# Designing a minibinder against Penicillium CutC

How can a small helical protein grip a surface where nonpolar side chains lie among charged ones? Covering nonpolar groups is generally favorable, but a charge stripped of water needs a partner in return. The copper homeostasis protein CutC homolog from Penicillium poses this problem for an 87-residue minibinder.

Target sequence: MGLLLEIACFNEESAVNAAQGGADRIELCQDYQSGGLSPHPSVLQAVKSRVSIPVYVMIRPHSRDFCYDKDEFETMKATLQLMNNSGADGFVFGILHETPYQGGTDRNLWVDIARNKKLVQVAGGKPCTFHRAFDCIPESNWDTALEDIRECGFAAVLTSGGPSSTNAVDCMDGLADLVNRQSFNPESHPQAGRRALEVIVGGGVRSTNIGVLREKTLATNFHSSGLSSSSEIASITAVQDLKRALFYHL

Starting binder: MSEEEKKKLKEKIKKFAEELNKEYEELEKKYPKEFKKDPEKFIKEIDDAIIKHKNFQKAVIDKVDDEDEYWELRAAYYKLKKLKKKL

Predicted structure:
């Protein structure tokens, strides 16, 4: 079973450093202060000219939330088409739908099936990751949300295993359960004909905890920024430490 | 899609959602009594409703741009899934 270290990179220099540090995949964003928005296509082109590992591109037009109006969605489609034509190897996005409050304790956030599926279709067969917008969905809705994400055609979901702003280390039992349930084995029961959905563990993943996260969750895909608290540029050393800890813990 | 085609799709979705909600309500009234009486038949009735919904969703989902108009169909489906989970 292959381990995968994905590094979120907010600029070209970080992507080059992450590749040199041993990252297996780049999640390319821009605007660190906004938490990662769609990069400019010239940045993607520059990164693709300098790194040989896959580069997945963030499709996110603003940082206010994950619910978009019609114009914002059209922008997302156009951006995805542009990045696809500019050499992206995959895409990262997550669109939520908020319904009117129905009373009771459940929050009213759900996967926007129609729009996510349209973006996956525009990706033309390239893999798509549903990002941490997933963690904004109430946990009581996660079983249906994961089914919806899978049916939209996503290859993976990025989650901490808990609500927004939680760290993966605080949610290891939940993550282990998610990893176990989302695996697809072609030899499994006939009623399990649904697509496999990879769980990418993110949220506070550091070299000091990535090994225990792997051991406790049995996940194979991990996501980190490779940043220190004082820098927006990933360091080669931080990425090397993440990679070493992921492999040596086992 | 033309505006007329969008209007027809919207009405088709609404009608199907109403029918699925009615099916859910009938199944909910039967639970747990009819389930205890014949579990296999009860499960099949729920599964048939779920399959009917998934087939309809597959037929229309690529044509939908407004999740609010689609939401009632999704809500009915989620109610069926929740009922099945109790079994």
């Amino acid at each position: 079973m292959g381990l995968l270290l994905e590094i979120a990179c907010f600029n070209e220099e970080s992507a080059v450093n992450a590749a040199q540090g041993g990252a297996d995949r780049i999640e390319l964003c821009q605007d660190y202060q906004s938490g990662g928005l769609s990069p400019h296509p010239s940045v993607l082109q520059a990164v693709k000219s300098r790194v040989s590992i896959p580069v997945y591109v963030m499709i996110r037009p603003h940082s206010r939330d994950f619910c978009y109006d019609k114009d914002e969605f059209e922008t997302m489609k156009a951006t995805l088409q542009l990045m696809n034509n500019s050499g992206a190897d995959g895409f990262v996005f997550g669109i939520l739908h908020e319904t009117p409050y129905q009373g009771g304790t459940d929050r009213n956030l759900w996967v926007d099936i129609a729009r996510n599926k349209k973006l996956v279709q525009v990706a033309g067969g390239k893999p798509c990751t549903f990002h941490r917008a997933f963690d904004c969905i109430p946990e009581s809705n996660w079983d249906t949300a994961l089914e919806d994400i899978r049916e939209c055609g996503f290859a993976a979901v990025l989650t901490s295993g808990g609500p927004s702003s939680t760290n993966a280390v605080d949610c290891m039992d939940g993550l282990a359960d998610l990893v176990n349930r989302q695996s697809f084995n072609p030899e499994s029961h006939p009623q399990a004909g649904r697509r496999a959905l990879e769980v990418i563990v993110g949220g506070g993943v550091r070299s000091t905890n990535i090994g225990v996260l792997r051991e406790k969750t049995l996940a194979t895909n991990f996501h980190s920024s490779g940043l220190s608290s004082s820098s927006e540029i990933a360091s080669i050393t931080a990425v090397q430490d993440l990679k070493r800890a992921l492999f040596y813990h086992l | 899609m033309s505006e007329e085609e969008k209007k027809k799709l919207k009405e088709k979705i609404k009608k199907f959602a109403e029918e699925l909600n009615k099916e859910y309500e009938e199944l909910e009234k039967k639970y747990p009594k009819e389930f205890k009486k014949d579990p296999e038949k009860f499960i099949k009735e729920i599964d048939d409703a779920i399959i009917k919904h998934k087939n309809f969703q597959k037929a229309v989902i690529d044509k939908v741009d407004d999740e609010d108009e689609y939401w009632e169909l999704r809500a009915a489906y989620y109610k069926l899934k929740k009922l099945k989970k109790k079994l």

All structures and outcomes here come from computational prediction and scoring of the interface, without experimental confirmation. Each round mutates the best design so far, called the incumbent.

## Round 1

Problem: Binder Ile61, in helix 3, rests against target Ile113 and Ala114. What does the larger, aromatic side chain of Ile61Tyr do?

Solution: It is predicted to weaken binding. The variant cannot be placed reliably on the target, perhaps because the ring is too bulky for this nonpolar patch.

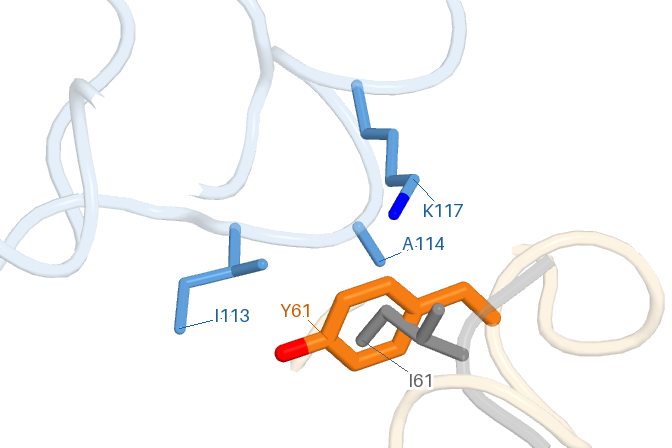
Ile61Tyr, with the old side chain gray, the new one orange, and target Ile113, Ala114 and Lys117 blue. In every panel, a dashed line is a polar contact in that particular model; a bond that most other predictions lack is treated as absent in the text.

## Round 2

Problem: Binder Asp62, also in helix 3, hydrogen-bonds to target Gln121. How does Asp62Thr fare?

Solution: It scores below the incumbent. No dependable binding arrangement emerges, and threonine's hydroxyl may be a poor substitute for the carboxylate.

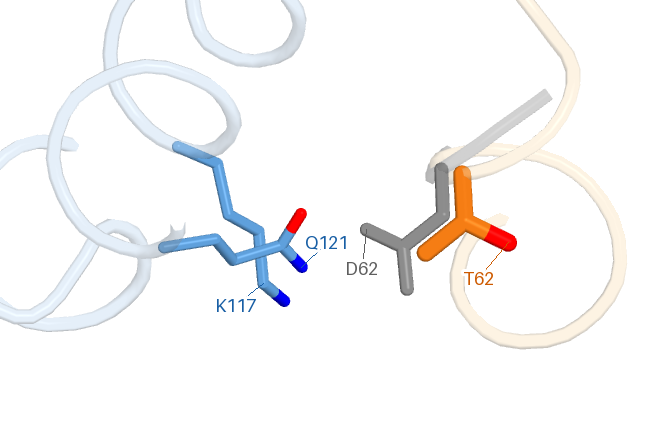
Asp62Thr beside target Lys117 and Gln121.

## Round 3

Problem: In binder helix 4, Glu67 touches target His97 and the like-charged Asp112. Binder Arg74 lies against target Ile113, hydrogen-bonds to the Val111 backbone and forms a salt bridge with Asp148. What follows from Glu67Val/Arg74Tyr?

Solution: The pair brings a predicted loss, with the binder's position uncertain. Losing the salt bridge may outweigh any relief of repulsion, though neither mutation is tested alone.

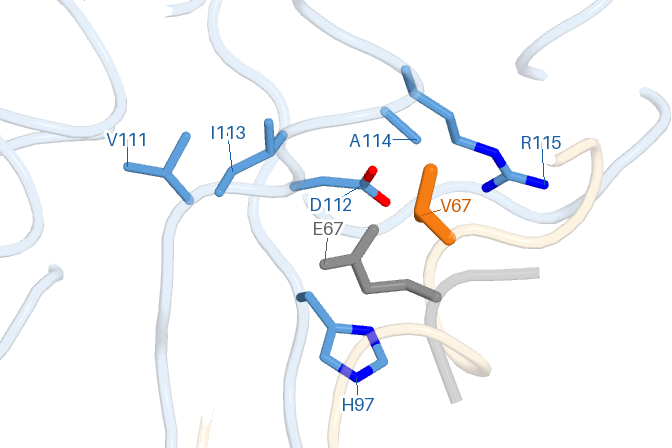
Glu67Val laid onto the earlier design's pose, near target His97, Asp112 and Arg115.

## Round 4

Problem: Asp62Ser puts a small hydroxyl side chain where the binder hydrogen-bonds to target Gln121. How does it compare?

Solution: Serine is predicted to be damaging, and the modelled complex is unreliable. Since threonine also falls short, aspartate's charge or reach probably matters.

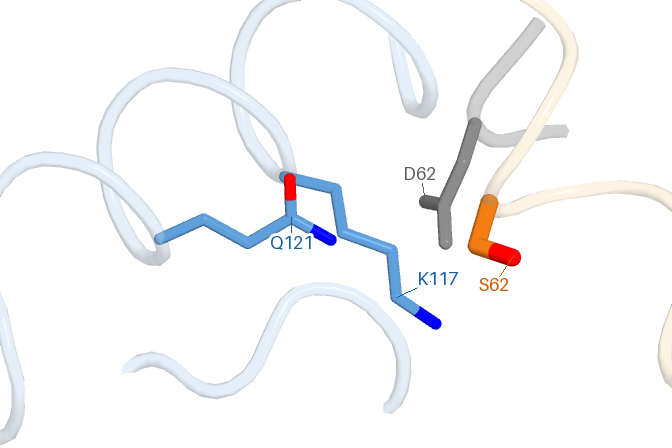
Asp62Ser with target Lys117 and Gln121.

## Round 5

Problem: Binder loop residue Asp65 grazes target Arg115, while binder Glu67 sits against target His97 and the acidic Asp112. What is the effect of Asp65Glu/Glu67Pro?

Solution: The pair is predicted to strengthen binding and joins the incumbent. Glu65 still only brushes Arg115, while Pro67 settles against Asp112 and Arg115. The binder shifts, so its Tyr70 meets target Ala114 and its Lys85 hydrogen-bonds to the target Ser140 backbone. Binder Trp71 leaves target Trp110, and binder Arg74 and Tyr78 lose their respective hydrogen bonds to target Val111 and Asp148.

Proline removes a repelling charge and often suits the start of a helix. That could explain the gain, but the two mutations' contributions cannot be separated.

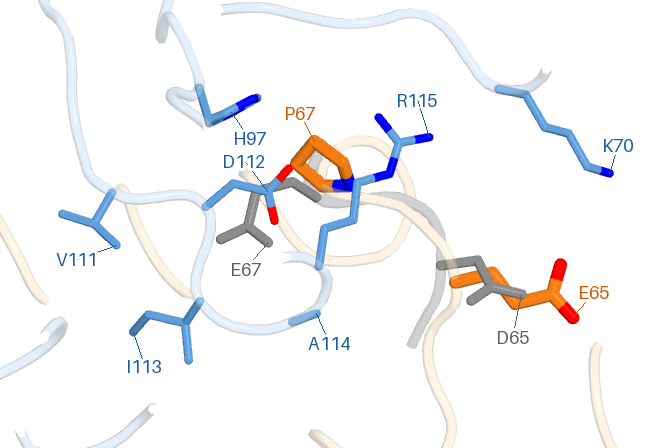
Asp65Glu/Glu67Pro with target residues including His97, Asp112 and Arg115.

## Round 6

Problem: Binder Asp62 now forms a salt bridge with target Lys117, and binder Tyr78, in helix 4, nestles against target Thr99, Trp110 and Thr144. What does Asp62Gln/Tyr78Phe do?

Solution: It scores far below the incumbent, with no trustworthy placement. Glutamine lacks the charge and phenylalanine the hydroxyl, so either or both could be responsible.

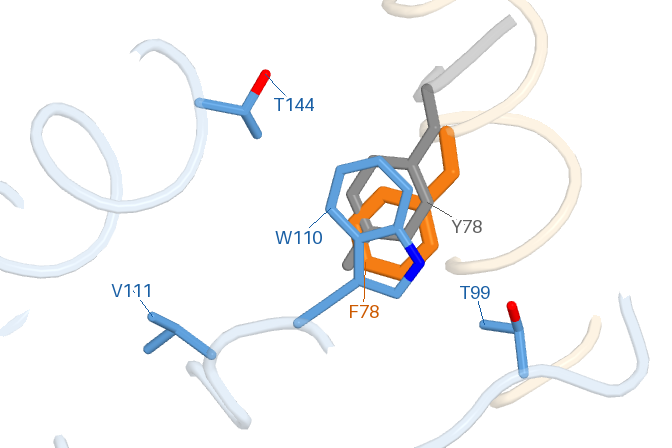
Tyr78Phe among target Thr99, Trp110, Val111 and Thr144.

## Round 7

Problem: Ile61Val trims one carbon from the binder side chain that covers target Ile113 and Ala114. How does the design respond?

Solution: The predicted loss is large, and the binder's location becomes doubtful. Valine keeps the nonpolar, branched character, which suggests that the exact fit matters.

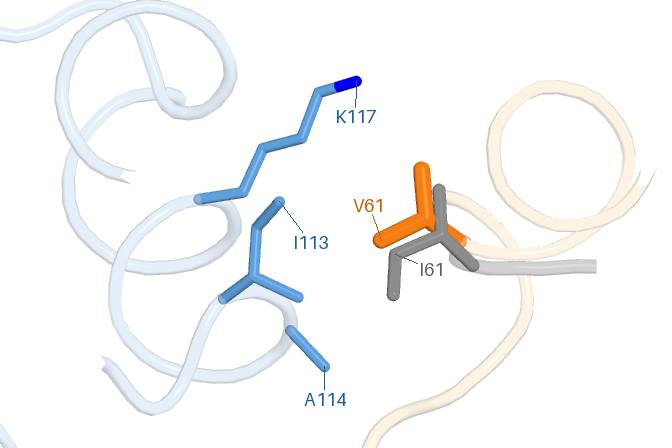
Ile61Val facing target Ile113, Ala114 and Lys117.

## Round 8

Problem: Binder Lys54, in helix 3, pairs with the opposite charge of target Glu147. Binder Arg74 does likewise with target Asp148 and touches Ile113. Where does Lys54Arg/Arg74Tyr rank?

Solution: It scores far below the incumbent and yields no credible complex. Position 54 stays positive, and both variants carrying Arg74Tyr lose, so suspicion falls on that mutation, although it is never isolated.

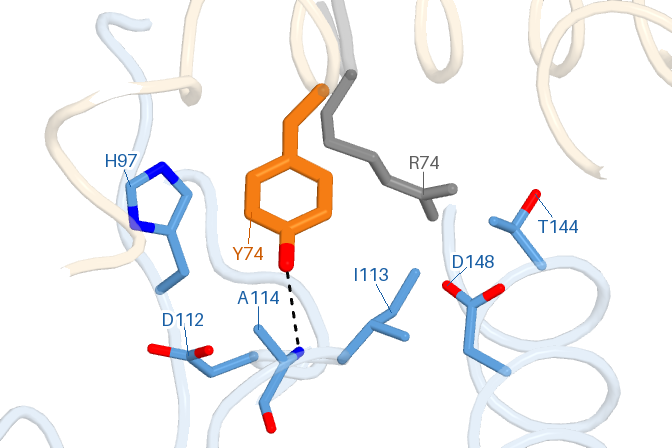
Arg74Tyr near target Ile113, Thr144 and Asp148.

## Round 9

Problem: Binder loop residue Asp66 makes only glancing contact with target Arg115. What happens when Asp66Lys reverses its charge?

Solution: The mutation is predicted to weaken binding greatly, leaving the geometry unresolved. So faint a contact does not explain this, though repulsion from Arg115 or a destabilized start to helix 4 might.

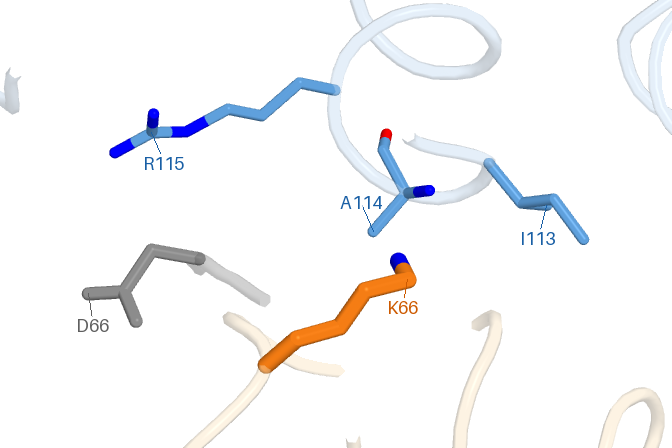
Asp66Lys laid onto the earlier design's pose, beside target Ile113, Ala114 and Arg115.

## Round 10

Problem: Binder Ile61 contacts target Ile113 and Ala114, and binder Pro67 contacts target Asp112 and Arg115. What comes of charging both positions with Ile61Asp/Pro67Lys?

Solution: A large predicted loss follows, without a reliable bound structure. Burying aspartate against a nonpolar patch is probably costly, and replacing proline may add to the damage.

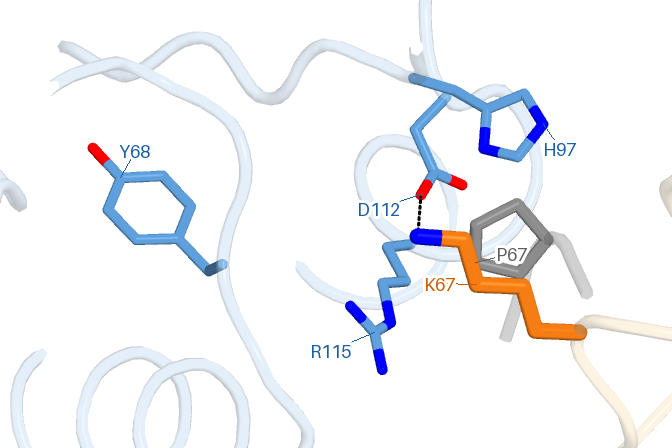
Pro67Lys with target Tyr68, His97, Asp112 and Arg115.

## Round 11

Problem: Binder loop residue Val64 skims target Ala114, and binder Lys85, late in helix 4, hydrogen-bonds to the target Ser140 backbone. How does Val64Ala/Lys85Glu fare?

Solution: It is predicted to be very damaging, and its contacts cannot be read with confidence. Glutamate may be repelled by nearby target Asp143, while alanine could loosen the binder's loop.

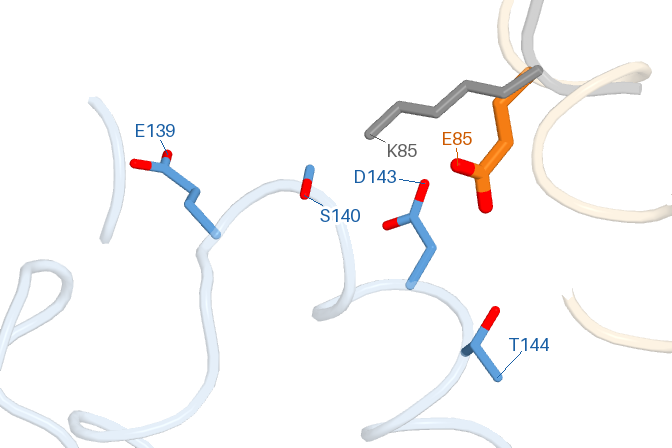
Lys85Glu near target Glu139, Ser140, Asp143 and Thr144.

## Round 12

Problem: Binder Tyr78 lies across target Thr99, Trp110 and Thr144. What does the compact side chain of Tyr78Val bring?

Solution: It brings a predicted loss. Val78 keeps only the Trp110 contact, suggesting that it is too short to span this surface. Elsewhere, binder Glu65 approaches the like-charged target Glu74, which may also cost something.

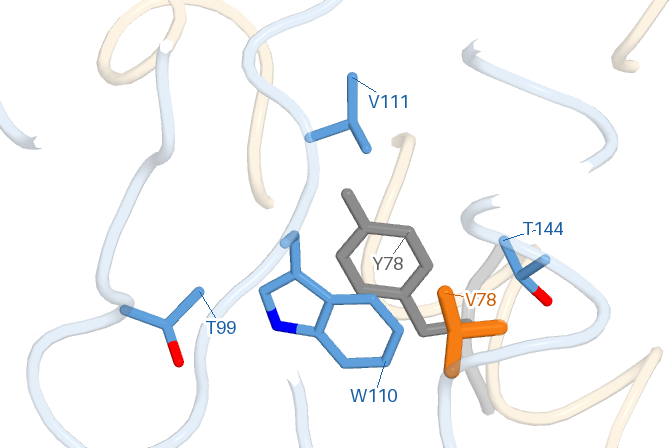
Tyr78Val beside target Thr99, Trp110, Val111 and Thr144.

## Round 13

Problem: In helix 4, binder Tyr77 hydrogen-bonds to target Glu147, and binder Lys85 to the target Ser140 backbone. What is the result of Tyr77Leu/Lys85Arg?

Solution: The pair is predicted to weaken binding sharply, and no convincing arrangement appears. Leucine cannot replace tyrosine's hydrogen bond, a plausible cause, but the bulkier arginine could contribute too.

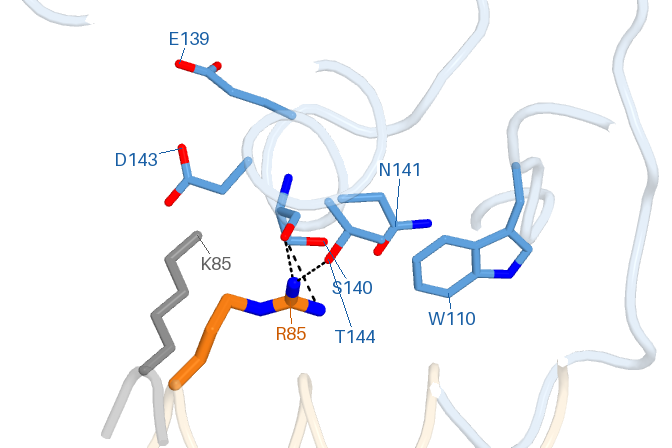
Lys85Arg with target Trp110, Ser140, Asn141 and Asp143.

## Round 14

Problem: Binder Trp71, in helix 4, leans on target His97 and Pro100. How does the smaller, aliphatic side chain of Trp71Leu compare?

Solution: It gives a large predicted gain and is carried forward. Leu71 keeps the His97 contact and gives up Pro100. Binder Asp68 gains a salt bridge with target Arg115, and binder Lys85 trades its hydrogen bond for packing against target Ser140 and a salt bridge with Asp143. Binder Tyr70 loses touch with target Ala114.

The smaller side chain may let the helix seat better, bringing charges at both ends within reach of partners.

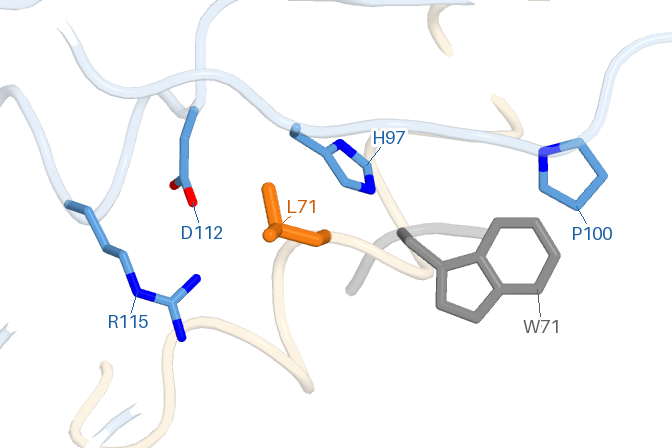
Trp71Leu near target His97, Pro100, Asp112 and Arg115.

## Round 15

Problem: Binder Ile61 now touches target Lys117 as well as Ile113 and Ala114. What does Ile61Ala do in this setting?

Solution: Alanine scores far below the incumbent, with no dependable placement. A lone methyl group probably leaves too much of the patch uncovered.

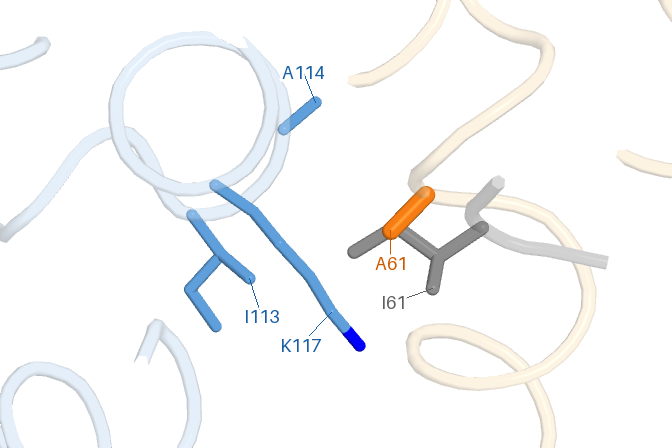
Ile61Ala facing target Ile113, Ala114 and Lys117.

## What the predictions favor

The best design carries Asp65Glu/Glu67Pro/Trp71Leu. It scores far above the starting binder, and its interface is predicted with confidence.

Final binder: MSEEEKKKLKEKIKKFAEELNKEYEELEKKYPKEFKKDPEKFIKEIDDAIIKHKNFQKAVIDKVEDPDEYLELRAAYYKLKKLKKKL

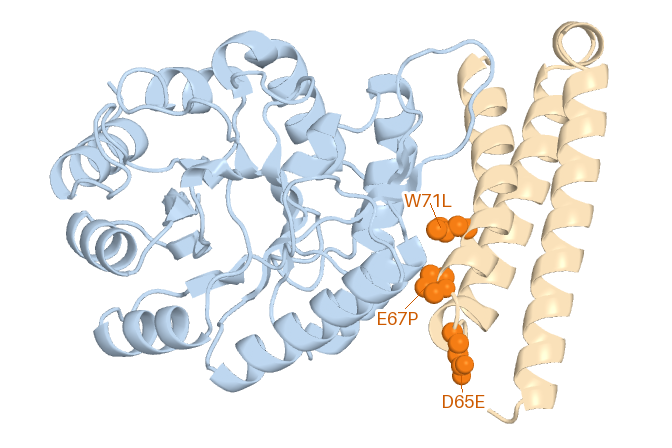
The final complex, with the target pale blue, the binder pale orange and side chains that differ from the start as orange spheres.

The predictions favor closely fitted nonpolar contacts. Isoleucine at binder position 61 suits target Ile113 and Ala114 better than the larger or smaller residues tried. Tyrosine at 78 spans target His97, Thr99, Trp110 and Thr144, whereas position 71 does better with leucine than tryptophan. Proline at 67, introduced together with Glu65, is favored near target Asp112 and Arg115.

Around these contacts, the modelled charges are complementary. Binder Asp62 and Asp68 meet target Lys117 and Arg115, while binder Arg74, Lys81 and Lys85 meet target Asp148, Glu147 and Asp143, respectively. Binder Tyr77 and Lys82 add hydrogen bonds to target Glu147 and Asn141. Of these binder residues, only Asp62 is tested on its own.

The predictions argue against resizing binder Ile61, shrinking Tyr78, neutralizing Asp62 or reversing the charge of Asp66. Less directly, they also argue against removing the positive charges and hydrogen-bond donors that face the target's acidic helix.